User: The target is a protease inhibitor I42 family protein from Gammaproteobacteria; the sequence may be one domain of it. The binder is an 83-residue minibinder.
Target: MSSRQMPFWVLQACLVTVAACAAKKPLPPAPEPMVVSADRSGADLALVPGQELVIRLPGNPTTGYRWSSFGPTEAVLIATRPAAYERDAGTSRRVGAGGFEIWRFVATRAGTAELRFEYRRPWETGVAPIQVVRYTVSVR
Starting binder: QSLQEQLQQVIRLIRRQIRQLEERMRRQRQRQRRQRQRGQQQSQAQRRQQQQQQRRDQAAYRRLRGQLMYLQEKLRRIRRRQQ

Structure prediction before any mutation:
């Protein structure tokens, strides 16, 4: 009997223990979503990868006006759902009451992009938008 | 980098965030069970802080799951188009 004999169950336990002891490092918590509104137009927004950006744009779809987005390149931000309309809570039962279009994105990787939104009626070609909102987004 | 590669990268990041959040919530439930078993009591301020954190964690979990589902469907559509 040589000094090299070890039971297989001991070797298997060591392998399992090593795999269990290779626990992942604690990762930082998910970053809080950044929420901005139209009053922040022109702002520089600093995000990290995986951070949600929520943009609340005032609107009233009964007027036929809608927000359209221009940029970002998909290298920096990806839309995480279709834009959705939410009425103001205090006026939700009134016909013609306003609310907000909610635009949601997630930061993907490092980079810089400009986001532009235009408030217009989609059928009015050649007509300037009645409102423009812009943000510069930096992802680090 | 293609759109498909970007989607895969952000899906991996969101999955990591979900796993970290699940682990935190699991640890909190285990701490609560041990406290009840030992008969330990919390102050009113500690209870409020714990409840607020639980609400934030549940809201974050729902948000991240929704993001994951939407992006996975977007990735599936891109893959079908390329076949």
């Amino acid at each position: 009997m040589s000094s090299r004999q070890m039971p297989f169950w001991v070797l298997q336990a060591c392998l399992v223990t090593v795999a269990a002891c290779a626990a992942k490092k604690p990762l930082p918590p998910a970053p809080e979503p950044m929420v901005v509104s139209a009053d922040r137009s022109g702002a520089d927004l600093a995000l990290v990868p995986g951070q949600e950006l929520v943009i609340r744009l005032p609107g009233n779809p009964t007027t036929g006006y809608r927000w359209s987005s221009f940029g970002p390149t998909e290298a920096v931000l990806i839309a995480t759902r279709p834009a959705a309309y939410e009425r103001d809570a205090g006026t939700s039962r009134r016909v013609g009451a306003g609310g907000f279009e909610i635009w949601r994105f997630v930061a993907t990787r490092a980079g810089t992009a400009e986001l532009r939104f235009e408030y217009r009626r989609p059928w009015e070609t050649g007509v300037a938008p009645i409102q423009v909102v812009r943000y510069t987004v930096s992802v680090r | 980098q293609s759109l498909q590669e970007q989607l895969q990268q952000v899906i991996r990041l969101i999955r990591r965030q979900i796993r970290q959040l699940e682990e935190r919530m699991r640890r909190q439930r285990q701490r609560q069970r041990r406290q009840r078993q030992r008969g330990q009591q919390q102050s009113q301020a500690q209870r409020r802080q714990q409840q607020q954190q639980q609400r934030r964690d549940q809201a974050a979990y729902r948000r991240l799951r929704g993001q994951l589902m939407y992006l996975q469907e977007k990735l599936r559509r891109i893959r079908r188009r390329q076949q």
How does the starting design sit on the target?

Reply: It uses two helices. On helix 1 of the binder, L3 and Q6 meet target E74, with Q6 also H-bonding to the E74 backbone and touching A75. L7 lies against I78, V10 against V106 and T108, and L13 against P49. Further along, R16 and Q20 rest on L27, and Q17 on A30. On helix 2, R63 forms a salt bridge with target E52 and touches P33, Q67 H-bonds to E52 and contacts T80, and Y70 covers T80, R81 and P82. The poses and the binding effects discussed here all come from computation, not from any laboratory measurement.

User: Take V10->Y/Q20->L first, both on helix 1. V10 faces V106 and T108, and Q20 faces L27. What happens?

Reply: The predicted effect is strongly negative, so the template stays as it is. With both substitutions, the model no longer places the binder confidently, and the old contacts can't be counted on. Tyrosine is much larger than valine, so crowding at position 10 is a plausible cause, but Q20->L changes at the same time and the pair can't be separated.

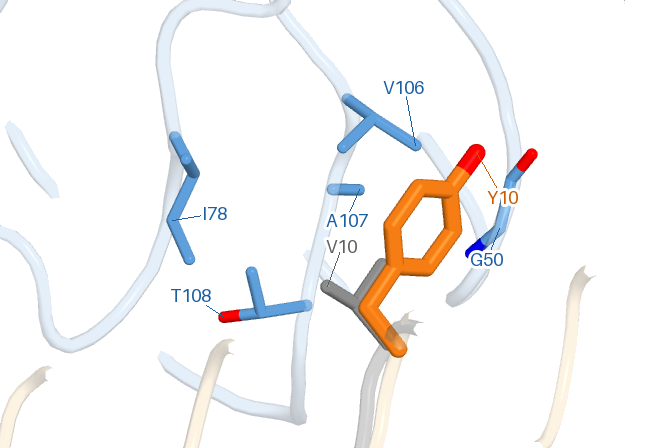
V10->Y laid onto the earlier design's pose, near target G50, I78, V106, A107 and T108, with the old side chain gray, the new one orange and target residues blue. Here and below, any dashes link polar atoms that lie close in one sampled model; the text follows the consensus of the predictions, so the two can differ.

User: What about R63->Y/Q67->R on helix 2? Both of these binder residues engage E52.

Reply: This variant is predicted to bind far worse. R63 loses its positive charge and with it the salt bridge to E52, while Q67, which H-bonds to E52 and touches T80, becomes a charged arginine. No confident placement remains. Tyrosine can't replace arginine's charge, which probably hurts, though the new R67 may share the blame.

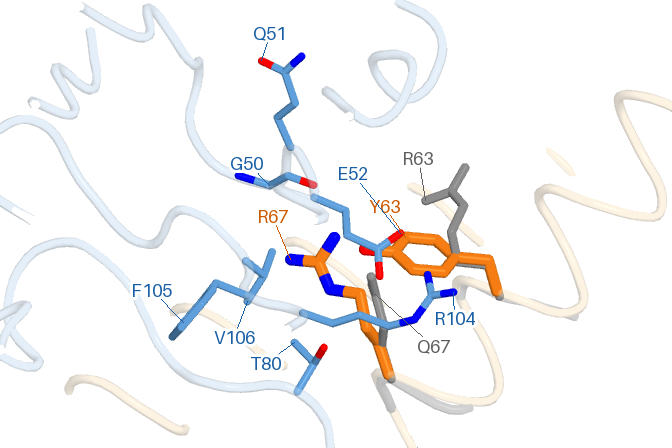
R63->Y/Q67->R laid onto the earlier design's pose, near target G50, Q51, E52, T80, R104, F105 and V106.

User: Now Q9->I/Q67->M. Q9 on helix 1 only grazes T108 and R109, while Q67 has the E52 H-bond and the T80 contact.

Reply: It outperforms the template in silico, and both substitutions are carried forward. M67 gives up the H-bond to E52 but reaches V106 as well as T80. I9 has no lasting contact with the target. A likely reason for the gain is that a flexible, greasy methionine suits V106 better than a polar glutamine does, although the contribution of Q9->I isn't isolated.

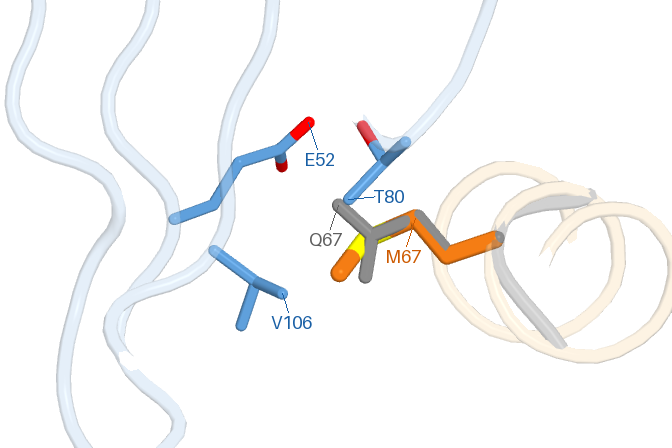
Q67->M in the new pose with the old binder laid onto it, near target E52, T80 and V106.

User: On that new template, R63->Y/M67->L puts tyrosine back at 63 and trims methionine to leucine. How does it fare?

Reply: It is predicted to be highly deleterious and is not kept. The template's R63 still pairs with E52, and M67 lies against T80 and V106; in the variant, neither set of contacts survives in a dependable pose. Since leucine is also greasy, the loss of charge at 63 looks the likelier problem. That remains an inference, because the two changes come together.

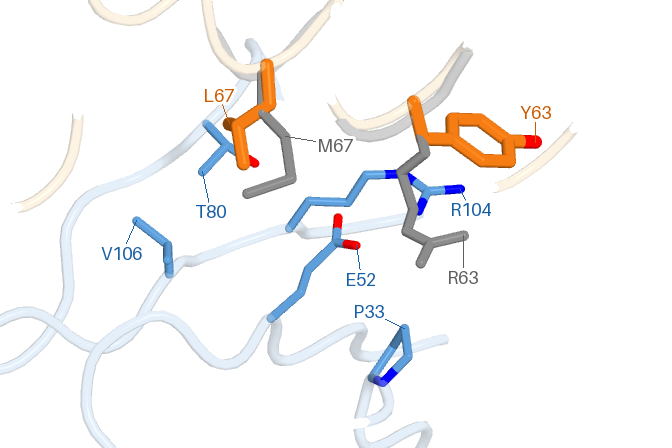
R63->Y/M67->L laid onto the earlier design's pose, near target P33, E52, T80, R104 and V106.

User: Then try R63->K alone, which keeps the positive charge facing E52.

Reply: It still underperforms in silico, by a large margin, and the template is unchanged. The confident pose is lost again, this time with a single substitution responsible. A positive charge is evidently not enough here. Arginine has a larger head group that can form more H-bonds than lysine's, which may be what the site relies on.

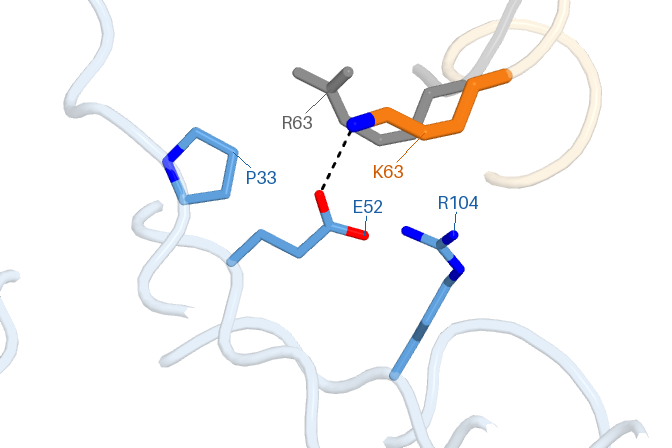
R63->K, near target P33, E52 and R104.

User: And E23->K on helix 1? E23 has no steady contact with the target.

Reply: The substitution is predicted to be neutral, so the template keeps E23. The charge flips from negative to positive, yet K23 has no steady target contact either. With nothing gained or lost at the interface, a flat result is unsurprising.

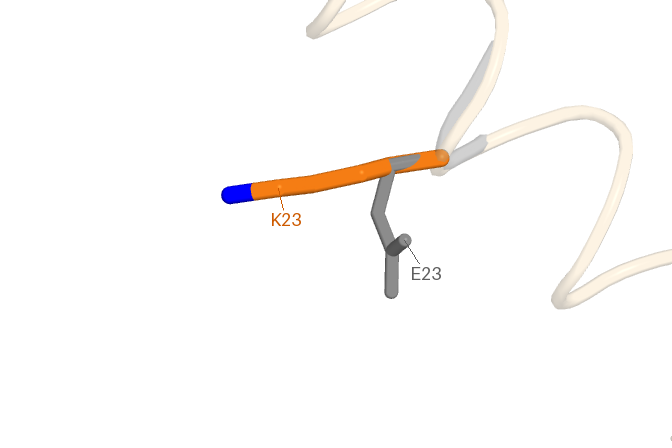
E23->K in the new pose with the old binder laid onto it, with no target residue close enough to be drawn.

User: Next is L7->I/L13->N on helix 1. L7 lies against I78, and L13 against P49 and G50.

Reply: The predicted effect is negative, and large; neither change is kept. I7 only just reaches I78, and N13 has no steady contact where L13 covered P49 and G50. The nearby Q17 also loses its H-bond to the G50 backbone. Swapping a greasy leucine for polar asparagine probably weakens this patch, but the less secure I7 could contribute too.

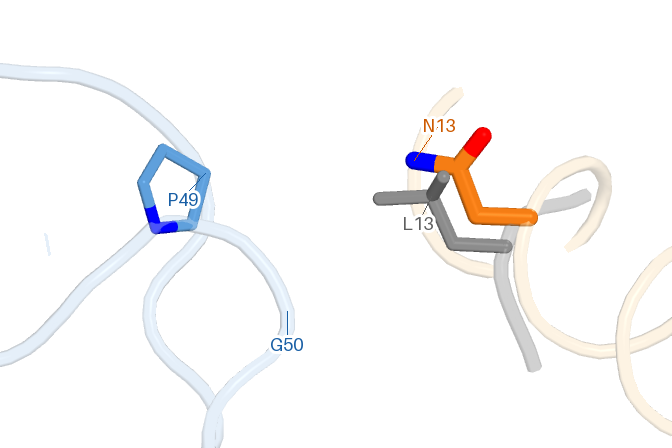
L13->N, near target P49 and G50.

User: K74->M removes a charge on helix 2. The binder's K74 sits close to the target's E74, with only slight contact. Does it matter?

Reply: In the model it does: the variant is predicted to bind far worse, and the template keeps K74. The binder loses its confident placement altogether. The contacts don't explain so large a drop, since K74 was making so little of the interface.

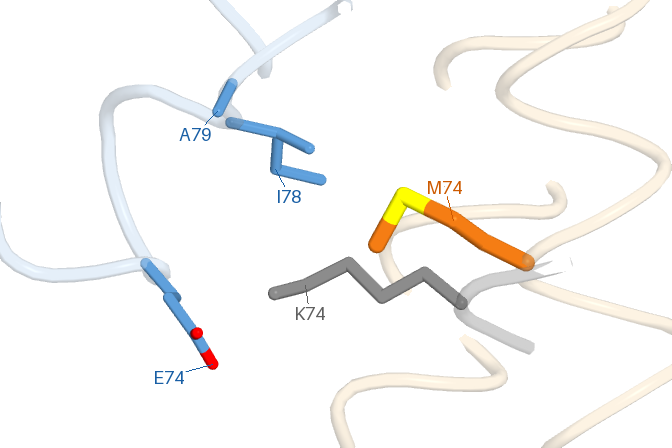
K74->M, near target E74, I78 and A79.

User: Now Q28->A/Y70->D. Q28 on helix 1 has no steady target contact, while Y70 on helix 2 covers T80, R81 and P82.

Reply: This pair is predicted to be strongly beneficial, and both substitutions join the template. D70 gives up the contact with P82 but keeps T80 and forms a salt bridge with R81. A negative charge facing a positive arginine is a sensible reason for improvement. Elsewhere, L3 now reaches I78, I14 reaches G50 and L71 reaches V106, while Q17's H-bond to G50 and R63's salt bridge with E52 are absent from this pose. A28 touches nothing on the target, but its share of the gain isn't tested separately.

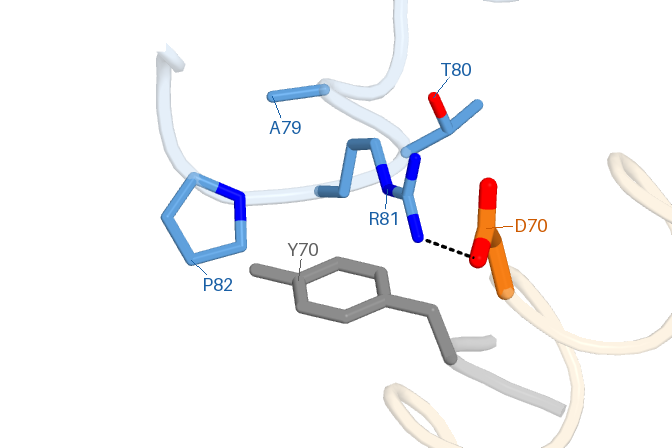
Y70->D, near target A79, T80, R81 and P82.

User: What does R24->H do? R24 is on helix 1, without a steady target contact in the template.

Reply: It is predicted to bind much worse, so R24 stays. The confident pose disappears with this one substitution. Histidine is smaller and usually less charged than arginine, but the template's contacts at this position give no clear reason for such a loss.

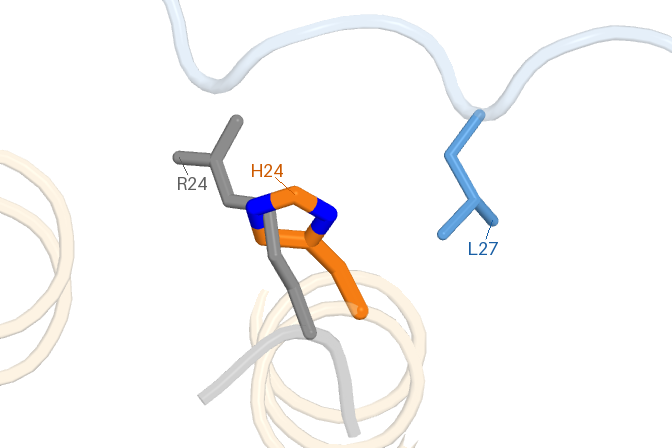
R24->H, near target L27.

User: Back to position 10, this time with V10->A, a smaller side chain facing V106 and T108.

Reply: The variant outperforms the template in silico, and A10 is carried forward. A10 itself makes only light contact with I78, V106 and T108. Its neighbors do more: Q6 now touches I78 and H-bonds to T108, and I9 rests against T108. L71 loses V106 and K74 loses I78 in exchange. The smaller side chain may let helix 1 settle closer, which would also fit the poor showing of the bulky tyrosine.

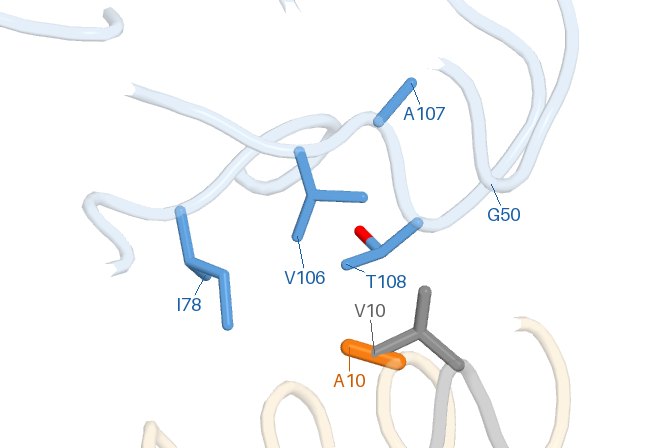
V10->A, near target G50, I78, V106, A107 and T108.

User: R63->E reverses the charge at 63. In the current template, R63 has its salt bridge with E52, an H-bond to the P31 backbone and contact with P33.

Reply: The reversal is predicted to be severely deleterious, and R63 remains. The binder takes up a different pose, in which E63 lies against I78 and forms a salt bridge with R109. That new pairing doesn't make up for what is lost. Glutamate facing E52 would put two negative charges together, which may be why the original arrangement isn't kept.

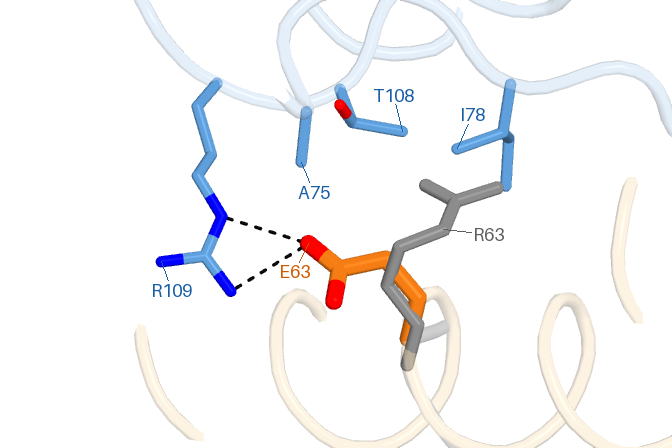
R63->E in the new pose with the old binder laid onto it, near target A75, I78, T108 and R109.

User: How about I14->N/K74->V? I14 on helix 1 touches G50, and K74 on helix 2 now H-bonds to the A79 backbone.

Reply: It underperforms badly in silico, and neither change is adopted. N14 has no steady contact, and V74 trades the H-bond for contact with T80. The whole pose shifts: Q6 loses I78, while I9 and L13 lose T108. New contacts from Q20 to L27, L64 to A30 and L71 to V106 don't compensate. Putting a polar asparagine in place of greasy isoleucine is a plausible cause, but the valine can't be cleared on this evidence.

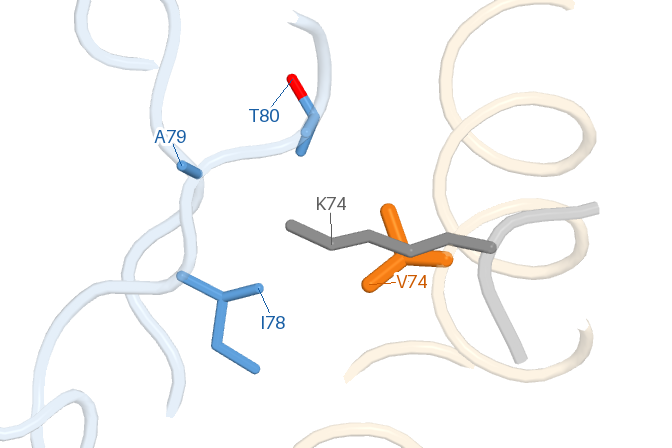
K74->V, near target I78, A79 and T80.

User: A10->S adds just a hydroxyl at the position that lightly touches I78, V106 and T108. Is that tolerated?

Reply: No, the predicted effect is strongly negative, and A10 stays. The model finds no dependable pose for the variant. Serine is close to alanine in size, so polarity is the more likely problem: a hydroxyl beside I78 and V106 may be poorly accommodated.

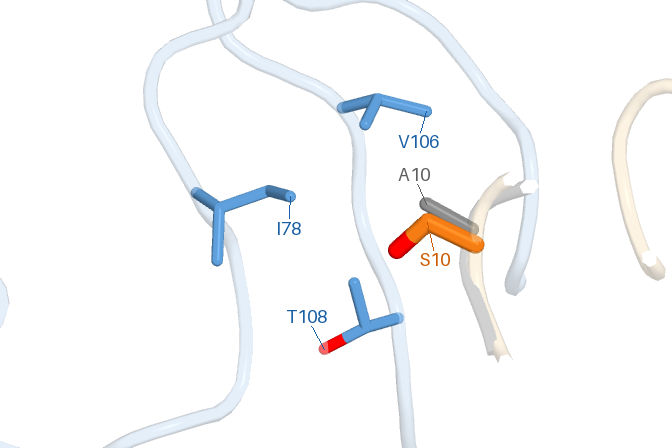
A10->S laid onto the earlier design's pose, near target I78, V106 and T108.

User: Consider R31->S/R63->Q. R31 on helix 1 rests against P26, and R63 holds E52, P31 and P33.

Reply: It is predicted to bind worse, a plain loss rather than a collapse, and the template stands. S31 is too short to keep a steady contact. Q63 still touches P33 and H-bonds to E52, but the salt bridge and the H-bond to the P31 backbone are gone. Q6 also loses its contacts with the A75 backbone, I78 and T108, though Q17 gains G50. Glutamine can H-bond but carries no charge, which may account for part of the loss; the shortened residue 31 may account for some too.

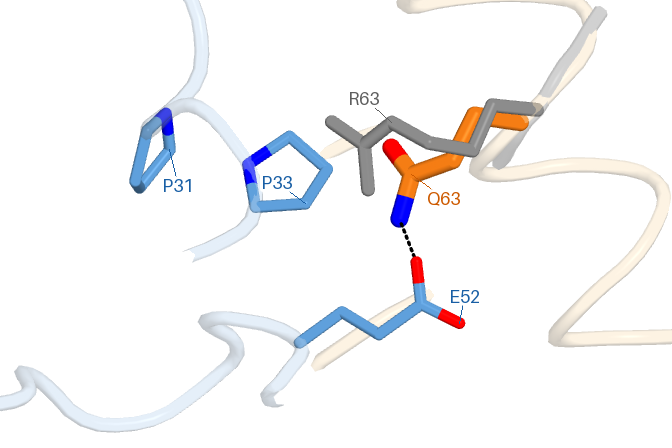
R63->Q, near target P31, P33 and E52.

User: K74->L changes position 74 on its own, replacing the H-bond to the A79 backbone with a greasy side chain.

Reply: It is predicted to be neutral, so the template keeps K74. L74 gives up the H-bond but rests against T80 instead, and the two may roughly balance. In this template, then, the lysine isn't essential, which makes I14->N the stronger suspect in the earlier pair without proving it.

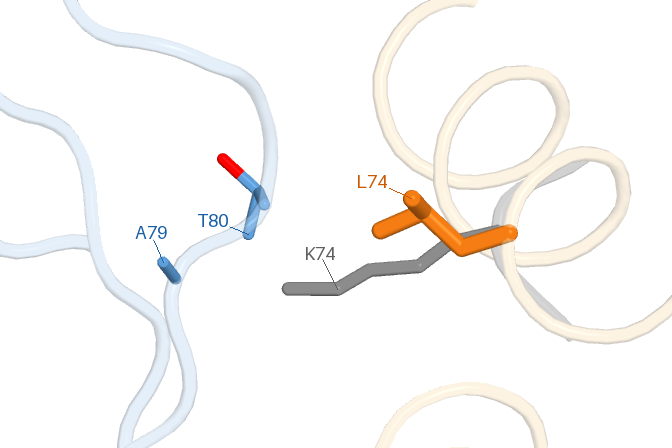
K74->L, near target A79 and T80.

User: What of R27->E/M67->H? R27 on helix 1 H-bonds to the K25 backbone and touches L27, although it lies near the like-charged K24. M67 contacts E52, T80 and V106.

Reply: The pair is predicted to be highly deleterious and is dropped. E27 barely reaches L27 and loses the H-bond, even though its negative charge might have been expected to welcome K24. H67 gains an H-bond to E52 and keeps V106, but loses T80. Q6 also lets go of the A75 backbone, I78 and T108. Arginine's longer reach may matter at 27, but the two effects aren't separated.

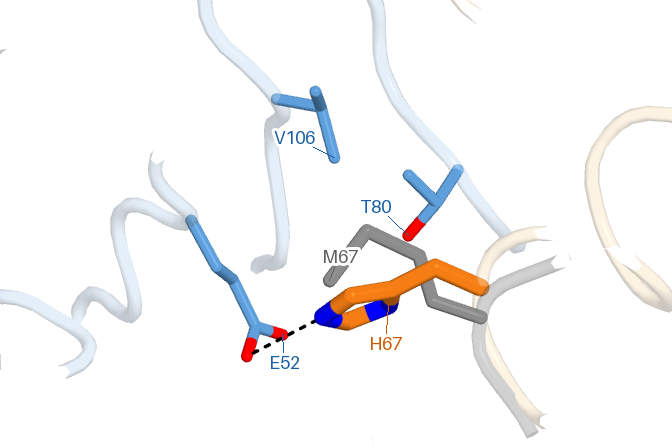
M67->H, near target E52, T80 and V106.

User: And Q51->R/M69->F, two helix 2 positions with no steady target contact?

Reply: The predicted effect is negligible, and the template is retained. Neither R51 nor F69 touches the target steadily. Q6 gains contact with E74 and its backbone, and I9 reaches R109, but these shifts bring no predicted advantage. Substitutions pointing away from the target would be expected to matter little.

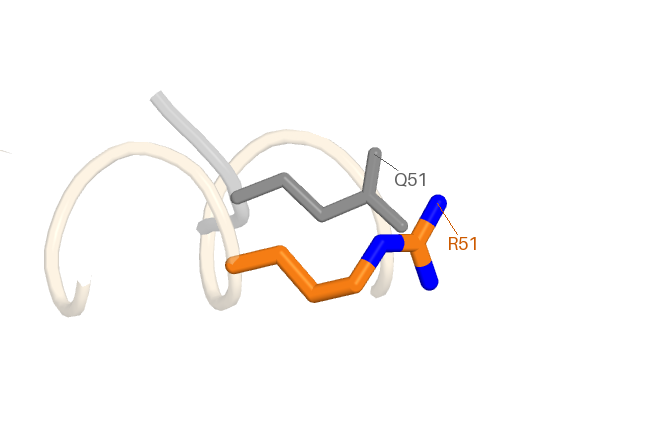
Q51->R, with no target residue close enough to be drawn.

User: Which design comes out best, then?

Reply: The best is the template carrying Q9->I, V10->A, Q28->A, Q67->M and Y70->D, predicted to bind far better than the starting design, with a confidently modelled interface.
Final binder: QSLQEQLQIAIRLIRRQIRQLEERMRRARQRQRRQRQRGQQQSQAQRRQQQQQQRRDQAAYRRLRGMLMDLQEKLRRIRRRQQ

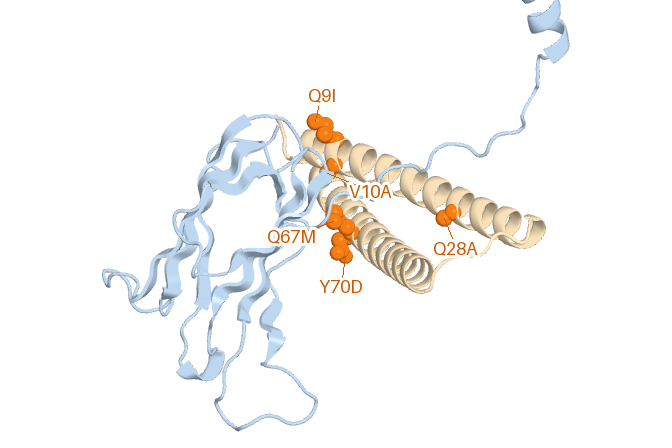
The whole final complex, target pale blue and binder pale orange, with the side chains that differ from the start as orange spheres.

User: What does this target seem to want from a binder?

Reply: The predictions favor a greasy face on helix 1. L3 and L7 meet I78, I9 meets T108, L13 covers P49, G50 and T108, and I14 touches G50. Polar asparagine at 13 or 14 accompanies large predicted losses, though always alongside a second change. Position 10 favors something small and nonpolar: alanine beats valine, serine fails, and tyrosine fails in a pair. Q6 is a useful polar exception, H-bonding to T108 and the A75 backbone.

On helix 2, position 63 favors arginine, against E52, P31 and P33. Lysine and glutamate each fail there alone, and tyrosine and glutamine do worse in pairs. Position 67 favors methionine, touching E52, T80 and V106, though its advantage is never isolated. Position 70 appears to favor aspartate, paired with R81, with the same caution. Position 74 is less settled: leucine is neutral in the later template, while methionine is harmful in an earlier one.

Toward the far end of helix 1, long arginines suit the loop around K25, P26 and L27. R24 H-bonds to the L27 backbone in the final pose, and histidine there is predicted to be costly. R27 and R31 look worth keeping, though each is tested only in a pair. What to avoid is bulk or polarity at 10, any replacement of R63 tried here, and polar side chains where L13 and I14 meet the target.